# Redesigning a minibinder for a Pseudomonas LysR family transcriptional regulator

Target sequence: MSQGPAATTLPPRSFGALKISSRQITLLNALGEFGNLRRAATAMHTTQPAASLLLQQLEERLGVRLFERLPRGMQPTLYGEVMIRYAQGALHEFEQAQAQIAELERGAMGRAPSAA

Starting binder: MSESEEDIESLARQLSSLRSRLRRRFSEIVQRAANGGSKEEEMEALEDTFEEAQAEALGILLEMLRKLEEAKKQ

Here is the predicted structure of the unmutated complex.
Amino acid sequence: MSQGPAATTLPPRSFGALKISSRQITLLNALGEFGNLRRAATAMHTTQPAASLLLQQLEERLGVRLFERLPRGMQPTLYGEVMIRYAQGALHEFEQAQAQIAELERGAMGRAPSAA
Amino acid sequence: MSESEEDIESLARQLSSLRSRLRRRFSEIVQRAANGGSKEEEMEALEDTFEEAQAEALGILLEMLRKLEEAKKQ
């Protein structure tokens, strides 16, 4: 009797728990941009310990390091680089879509809400 | 080594595909808003879609890591 893949290893927390948030994506983006936890925390208007905890929680759920500590500060691993690039692109697409909806002024806003 | 590099490149490829699908879904949501949809409802749909994509991106990475763990035990 062959046992299938180890489906009981770890639950797909990303699917059930939905623990990834816009704040975690913003953290990845900020770390990619500044390469420094202190600066990333400042950009997010939070403290360095809070940003460190947020990153640690993400890495623990993944079971992988996205960043390594080096003499120059935190540097992305190869997995970190890929995730940062994705986060940057995904956030850009999201912000563009938000702007497009926001630009739907009188034409969309005035017509749709007037039904109430 | 080179297996790690192939795994990372596969991850990048899968994430690039996810990003393309995300862009298409965002375009559909914007279109609904432009065609008379509720701005507030479509903004929420946009946020929900974005969070779903981040969950999927995490799943892609976790699946890759499970494969790497499996290979190490062999």

All structures and binding effects described here are computed rather than measured.

## Round 1: I8F + K39F

Does I8F + K39F raise predicted binding?

Result: It doesn't; predicted binding is flat, and the starting binder remains the parent sequence, the design on which mutations are tried. In the binder's first helix, F8 meets target L78 and Y79 just as isoleucine does. In its second helix, F39 keeps target I101 and trades A102 and M109 for L104, E105 and A108. The rings seem to replace existing contact without improving on it.

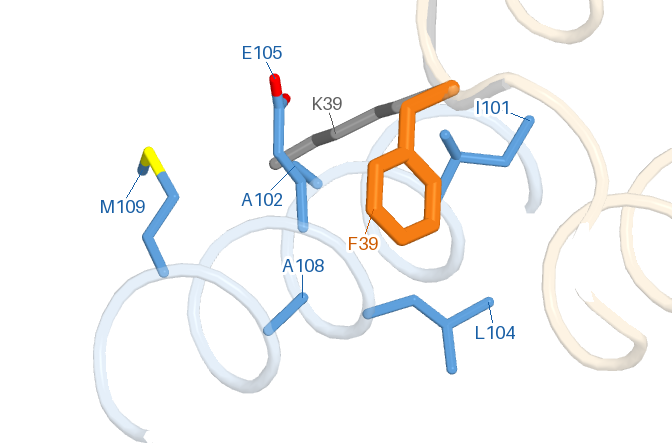
K39F near target I101, L104, E105 and A108, with the old side chain gray, the new one orange and target residues blue. Here and below, any dashes link polar atoms that lie close in one sampled model; a bond that most other predictions lack is treated as absent in the text.

## Round 2: A55V + M64N

How does the A55V + M64N variant bind compared with the parent sequence?

Result: It is predicted to bind much as the parent does, and is not kept. On the second helix, A55 only grazes target L18, whereas the larger valine reaches target F15 and I25. Meanwhile, M64N gives up a faint contact with target Y79. Both changes may be minor, or they may cancel.

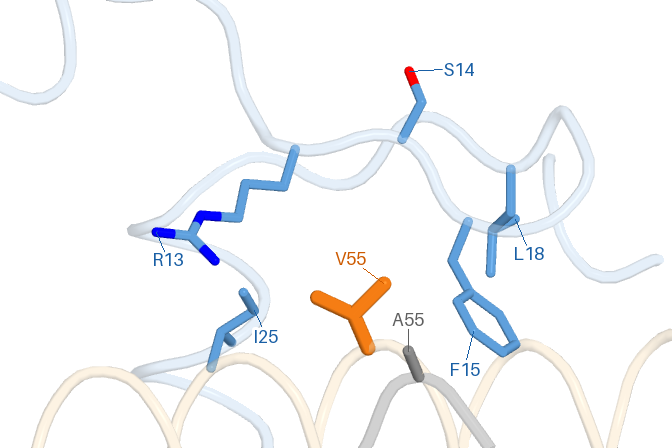
A55V with target F15, L18 and I25.

## Round 3: A34S

Would you keep A34S or drop it?

Result: Either would do; predicted binding doesn't shift, so the parent stays. A34, in the first helix, rests against target L104, and the more polar serine only brushes it. That small hydrophobic contact appears to contribute little.

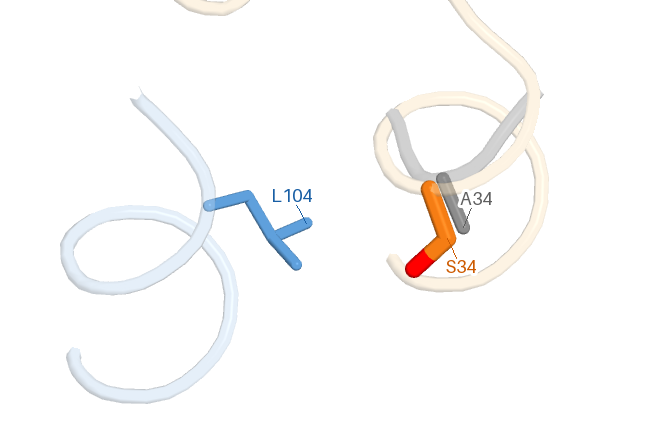
A34S beside target L104.

## Round 4: F26W

Is F26W a stronger binder, a weaker binder, or no change?

Result: A much weaker binder, by prediction, and it is dropped. F26, in the first helix, lies against target E93, F94 and A97. Tryptophan loses A97 and the binder shifts, with distant I8 leaving target L78 and Y79, and binder L11 also leaving Y79. The double ring is probably too bulky for this spot, so its cost spreads along the helix.

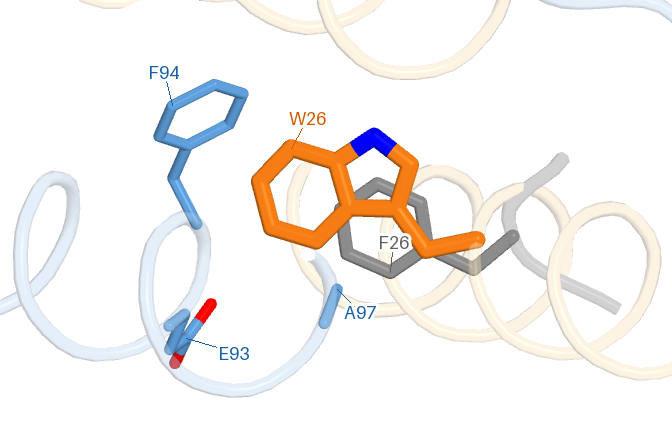
F26W with target E93, F94 and A97, the old binder laid onto the new pose.

## Round 5: L46I + E51K

Does L46I + E51K strengthen predicted binding?

Result: It doesn't; the prediction is level and the parent stands. In the second helix, isoleucine at 46 keeps target F94 and A97 and exchanges Q98 for I101, preserving a hydrophobic contact. E51 hardly reaches target S22, and lysine finds no lasting partner, which may be why reversing the charge has no visible cost.

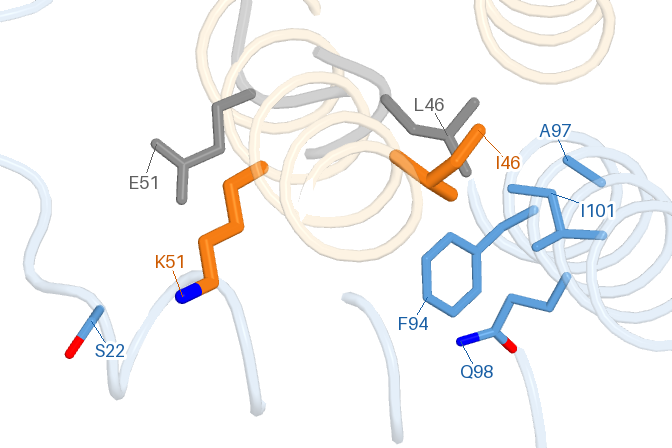
L46I + E51K with target S22, F94, A97, Q98 and I101.

## Round 6: L15V + L18Y

How does the L15V + L18Y variant compare with the parent sequence?

Result: Its modelled binding is about the same, so neither mutation is retained. Both first-helix leucines touch target Y86. Their replacements do too, and V15 adds target R85. The binder shifts and its L61 loses target Y79, yet the surface around Y86 seems to accept this smaller and larger pair.

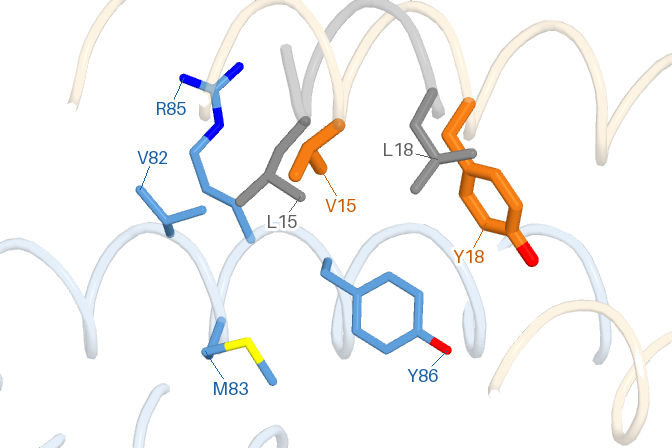
L15V + L18Y around target R85 and Y86.

## Round 7: L46I + A57I

Would you keep the L46I + A57I variant or drop it?

Result: Either way, expected binding holds steady, and the parent is unchanged. I46 again trades target Q98 for I101. Further along the second helix, A57 touches target Y86, and isoleucine extends to target I20 as well. Binder L61 and L62 lose contacts, perhaps offsetting that gain.

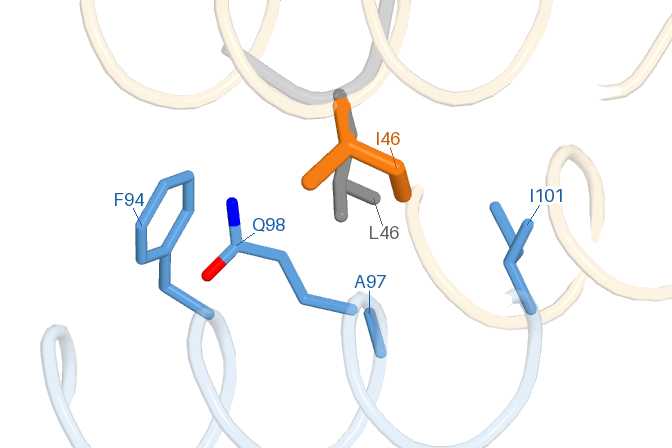
L46I with target F94, A97, Q98 and I101.

## Round 8: Q54Y + A57L

Which bin fits Q54Y + A57L: stronger, weaker, or no change?

Result: Weaker, in the prediction, so it is discarded. Binder Q54 touches target I25, while tyrosine also reaches I20, L28 and A87. L57, like alanine, meets target Y86. Despite these local gains, binder I8 and L11 lose their contacts in the target's L78 and Y79 patch, as with F26W. Extra bulk on the second helix may lever the first away, though neither mutation is tested alone.

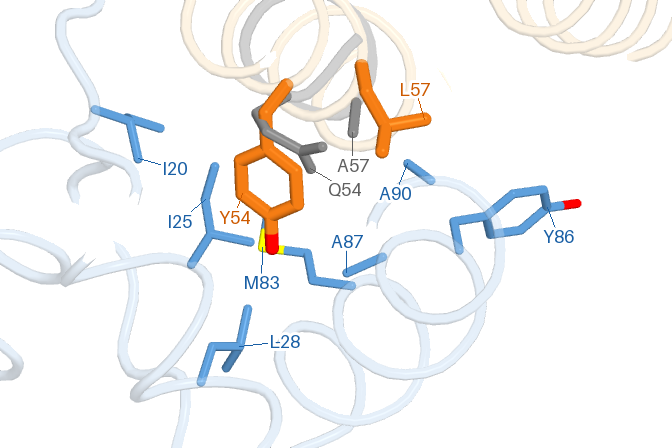
Q54Y + A57L among target I20, I25, L28, Y86 and A87.

## Round 9: A33T + A55S

Does A33T + A55S raise predicted binding?

Result: No; computed binding is flat and the parent stays. In the first helix, threonine keeps A33's contact with target I101 and adds L104. Serine at 55 loses alanine's faint touch on target L18. Having accepted both valine and serine in paired mutations, position 55 looks undemanding.

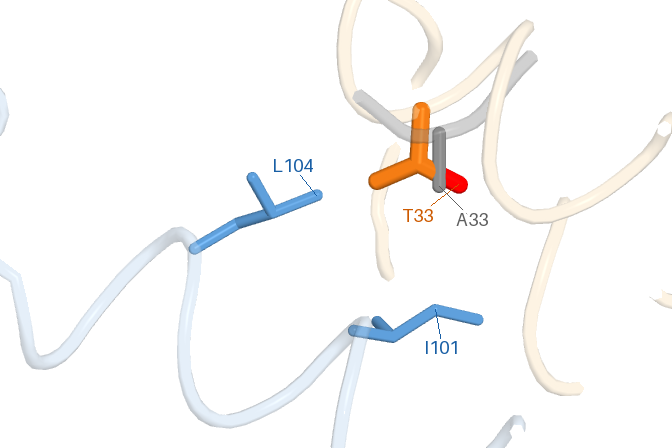
A33T beside target I101 and L104.

## Round 10: I8M

How does the I8M variant bind relative to the parent sequence?

Result: It is expected to bind about as well, and is not carried forward. Methionine covers target L78 and Y79, as isoleucine and phenylalanine do, suggesting that hydrophobic character matters more here than shape. Binder R19 loses its salt bridge to target E93 without an apparent penalty.

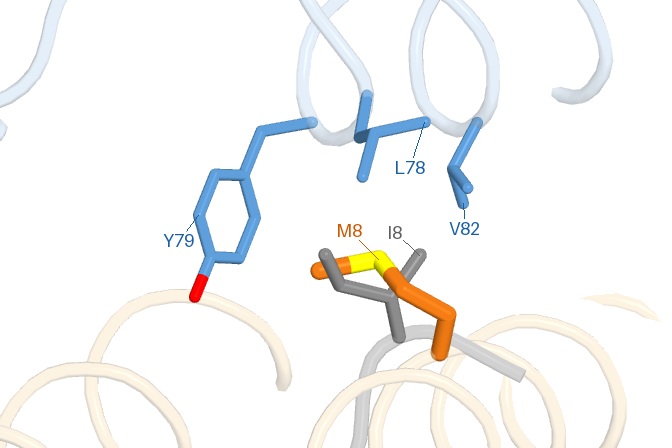
I8M with target L78, Y79 and V82.

## Round 11: L46Q + R66A

Would you keep L46Q + R66A or drop it?

Result: Drop it; predicted binding suffers. Q46 retains leucine's neighbors, target F94, A97 and Q98, and adds a hydrogen bond to the F94 backbone. However, binder A33 loses target I101 and binder M43 loses target Q98. R66A, late in the second helix, removes only a glancing contact with target P11. Since isoleucine is tolerated at 46, a polar amide in this hydrophobic site is the likelier cause, though R66A cannot be excluded.

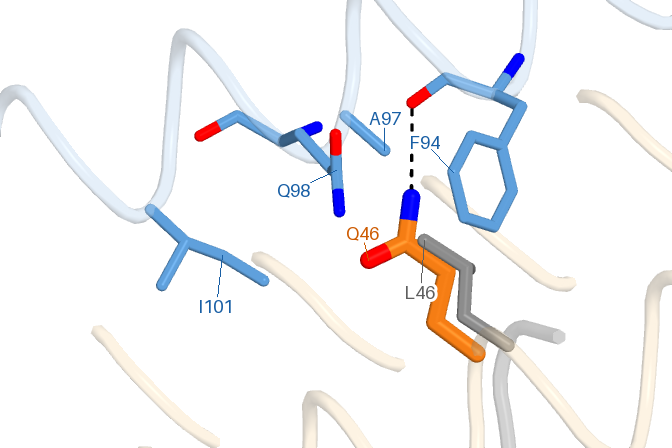
L46Q with target F94, A97, Q98 and I101.

## Round 12: L65R

Is L65R a stronger binder, a weaker binder, or no change?

Result: A much stronger binder, by prediction, and it becomes the parent sequence. Toward the end of the second helix, L65 touches target V64. Arginine instead lies along target L62 and G63 and hydrogen bonds to the backbone of target R61, where a helix ends. Carbonyls at such helix ends often lack partners, which probably suits arginine's long, positively charged side chain.

Other contacts rearrange too. Binder Q54 gains a backbone-to-backbone hydrogen bond with target I20, and binder L58 moves from target I20 to R61. The benefit may therefore extend beyond the arginine itself.

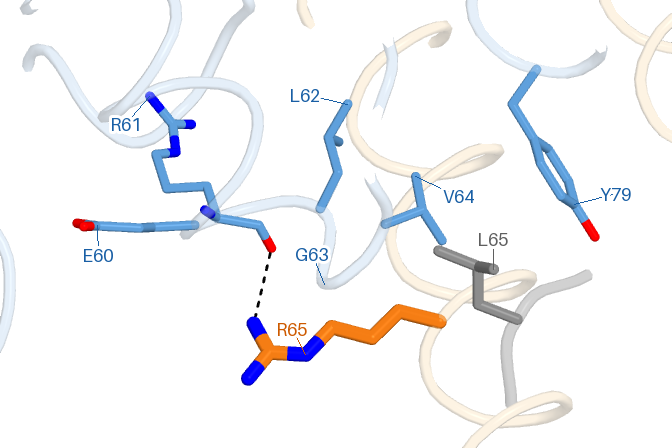
L65R with target E60, R61, L62, G63 and V64.

## Round 13: F50W + E51D

Does F50W + E51D raise predicted binding?

Result: It does, and both mutations join L65R in the parent sequence. In the middle of the second helix, F50 contacts target A90 and F94. Tryptophan keeps these, adds I25 and L91, and hydrogen bonds to target S22. Its ring NH offers a donor that phenylalanine lacks, which seems to suit a hydrophobic pocket with a polar rim.

In this parent, E51 already forms a salt bridge with target K19; the shorter aspartate preserves it and nestles against the lysine. Binder K39 also gains hydrogen bonds to the backbone of target A102 and L104. The credit belongs to the pair, since neither mutation is tested alone.

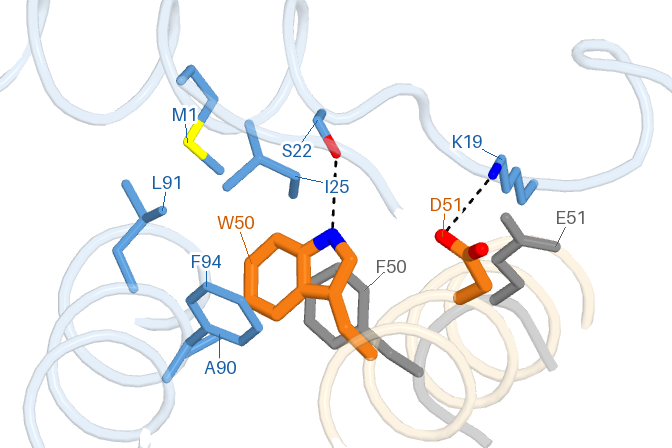
F50W + E51D with target K19, S22, I25, A90, L91 and F94.

## Round 14: F26L + M43R

How does the F26L + M43R variant compare with the parent sequence?

Result: It is predicted to bind equally well, and the parent stays. L26 keeps target E93, F94 and A97, consistent with a site that accepts less bulk but not more. In the second helix, R43 keeps methionine's contact with target I101 and trades Q98 and A102 for a salt bridge with E105. Binder K39 loses its hydrogen bonds to the target backbone, possibly cancelling that gain.

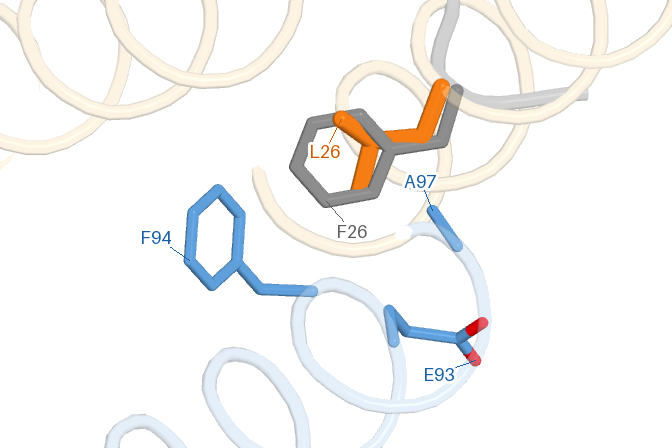
F26L with target E93, F94 and A97.

## Round 15: R19N

Would you keep R19N or drop it?

Result: Either way; modelled binding doesn't move, so arginine remains. In the parent's first helix, R19 touches target G89. Asparagine also contacts target Y86 and A90 and hydrogen bonds to their backbone. The contacts alone don't explain why this brings no gain.

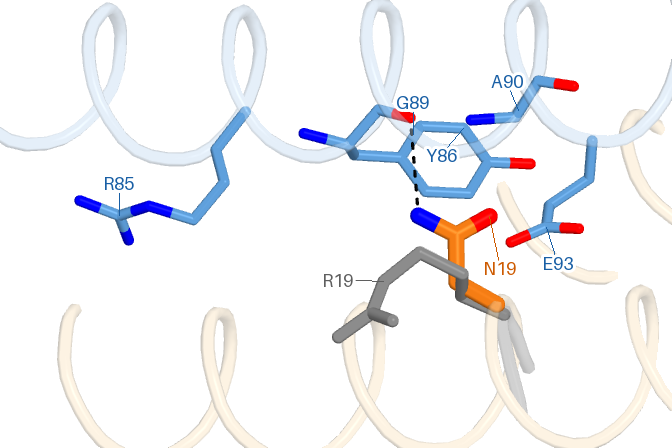
R19N with target Y86, G89, A90 and E93.

## Round 16: M43R + E69R

Which bin fits M43R + E69R: stronger, weaker, or no change?

Result: No change is predicted, and neither mutation is kept. R43 again bridges to target E105 while giving up Q98 and A102, and binder V30 and A33 lose target I101. The salt bridge may simply replace lost packing. Near the binder's C-terminus, neither glutamate nor arginine at 69 has a stable target partner.

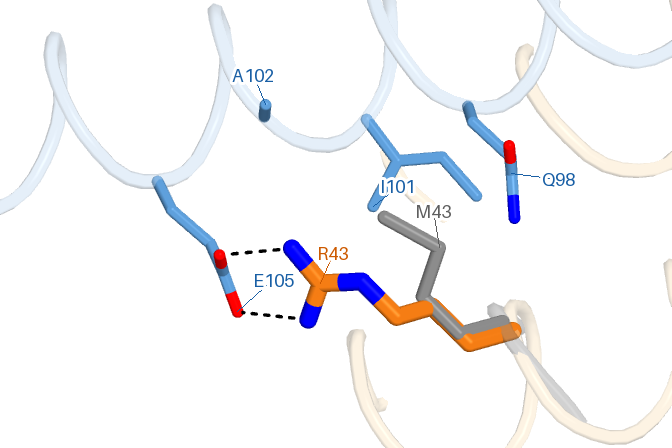
M43R with target Q98, I101, A102 and E105.

## Round 17: K39F

Does K39F raise predicted binding?

Result: It doesn't; predicted binding is level, so lysine stays. K39 now lies against target I101, A102 and L104 and hydrogen bonds to the backbone of the latter two. Phenylalanine cannot make those side-chain bonds, but covers target I101, L104, E105 and A108. As in round 1, this position seems to accept either chemistry.

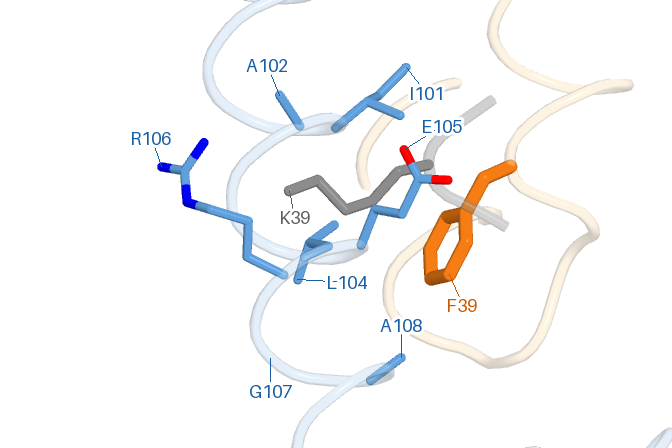
K39F with target I101, A102, L104, E105 and A108.

## The final design

The best design carries F50W + E51D + L65R. It is predicted to bind far better than the starting binder, with a confidently modelled interface.

Final sequence: MSESEEDIESLARQLSSLRSRLRRRFSEIVQRAANGGSKEEEMEALEDTWDEAQAEALGILLEMRRKLEEAKKQ

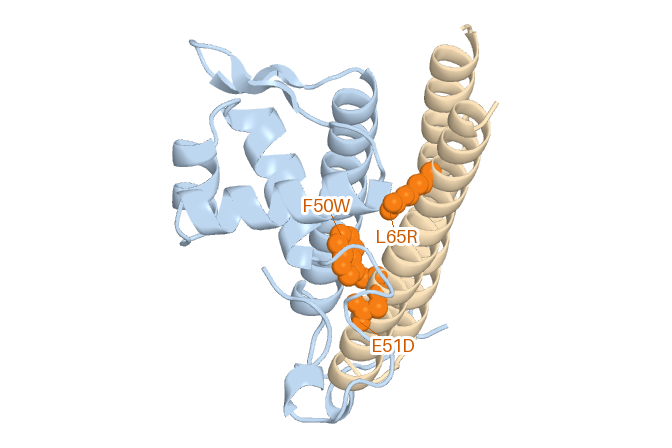
The final complex, with the target pale blue, the binder pale orange and the side chains that differ from the start as orange spheres.

## What this target wants from a binder

The predictions favor two helices presenting mostly hydrophobic side chains to the target surface from L78 to L104. Binder I8 and L11 cover the target's L78, Y79 and V82 patch, L15 and L18 meet target Y86, and F26, V30 and L46 cover target F94, A97 and I101 between them. Favored choices are phenylalanine or leucine at 26, leucine or isoleucine at 46, and any of isoleucine, methionine or phenylalanine at 8.

The predicted gains come from the second helix. The clearest is arginine at 65, which in the final model hydrogen bonds to the backbone of target E60 and R61. The other pairs tryptophan at 50, contacting target S22, I25, A90, L91 and F94, with aspartate at 51 beside target K19. Binder Q54 supports this region through hydrogen bonds to target Y86 and the I20 backbone.

The predictions argue against tryptophan at 26, the bulky Q54Y + A57L pair and, less certainly, glutamine at 46. Binder positions 19, 33, 34, 39, 43 and 55 tolerate the substitutions tried but show no computed gain. Overall, the models favor added contacts that leave the rest of the interface seated, and disfavor bulk that pulls the first helix off target L78 and Y79.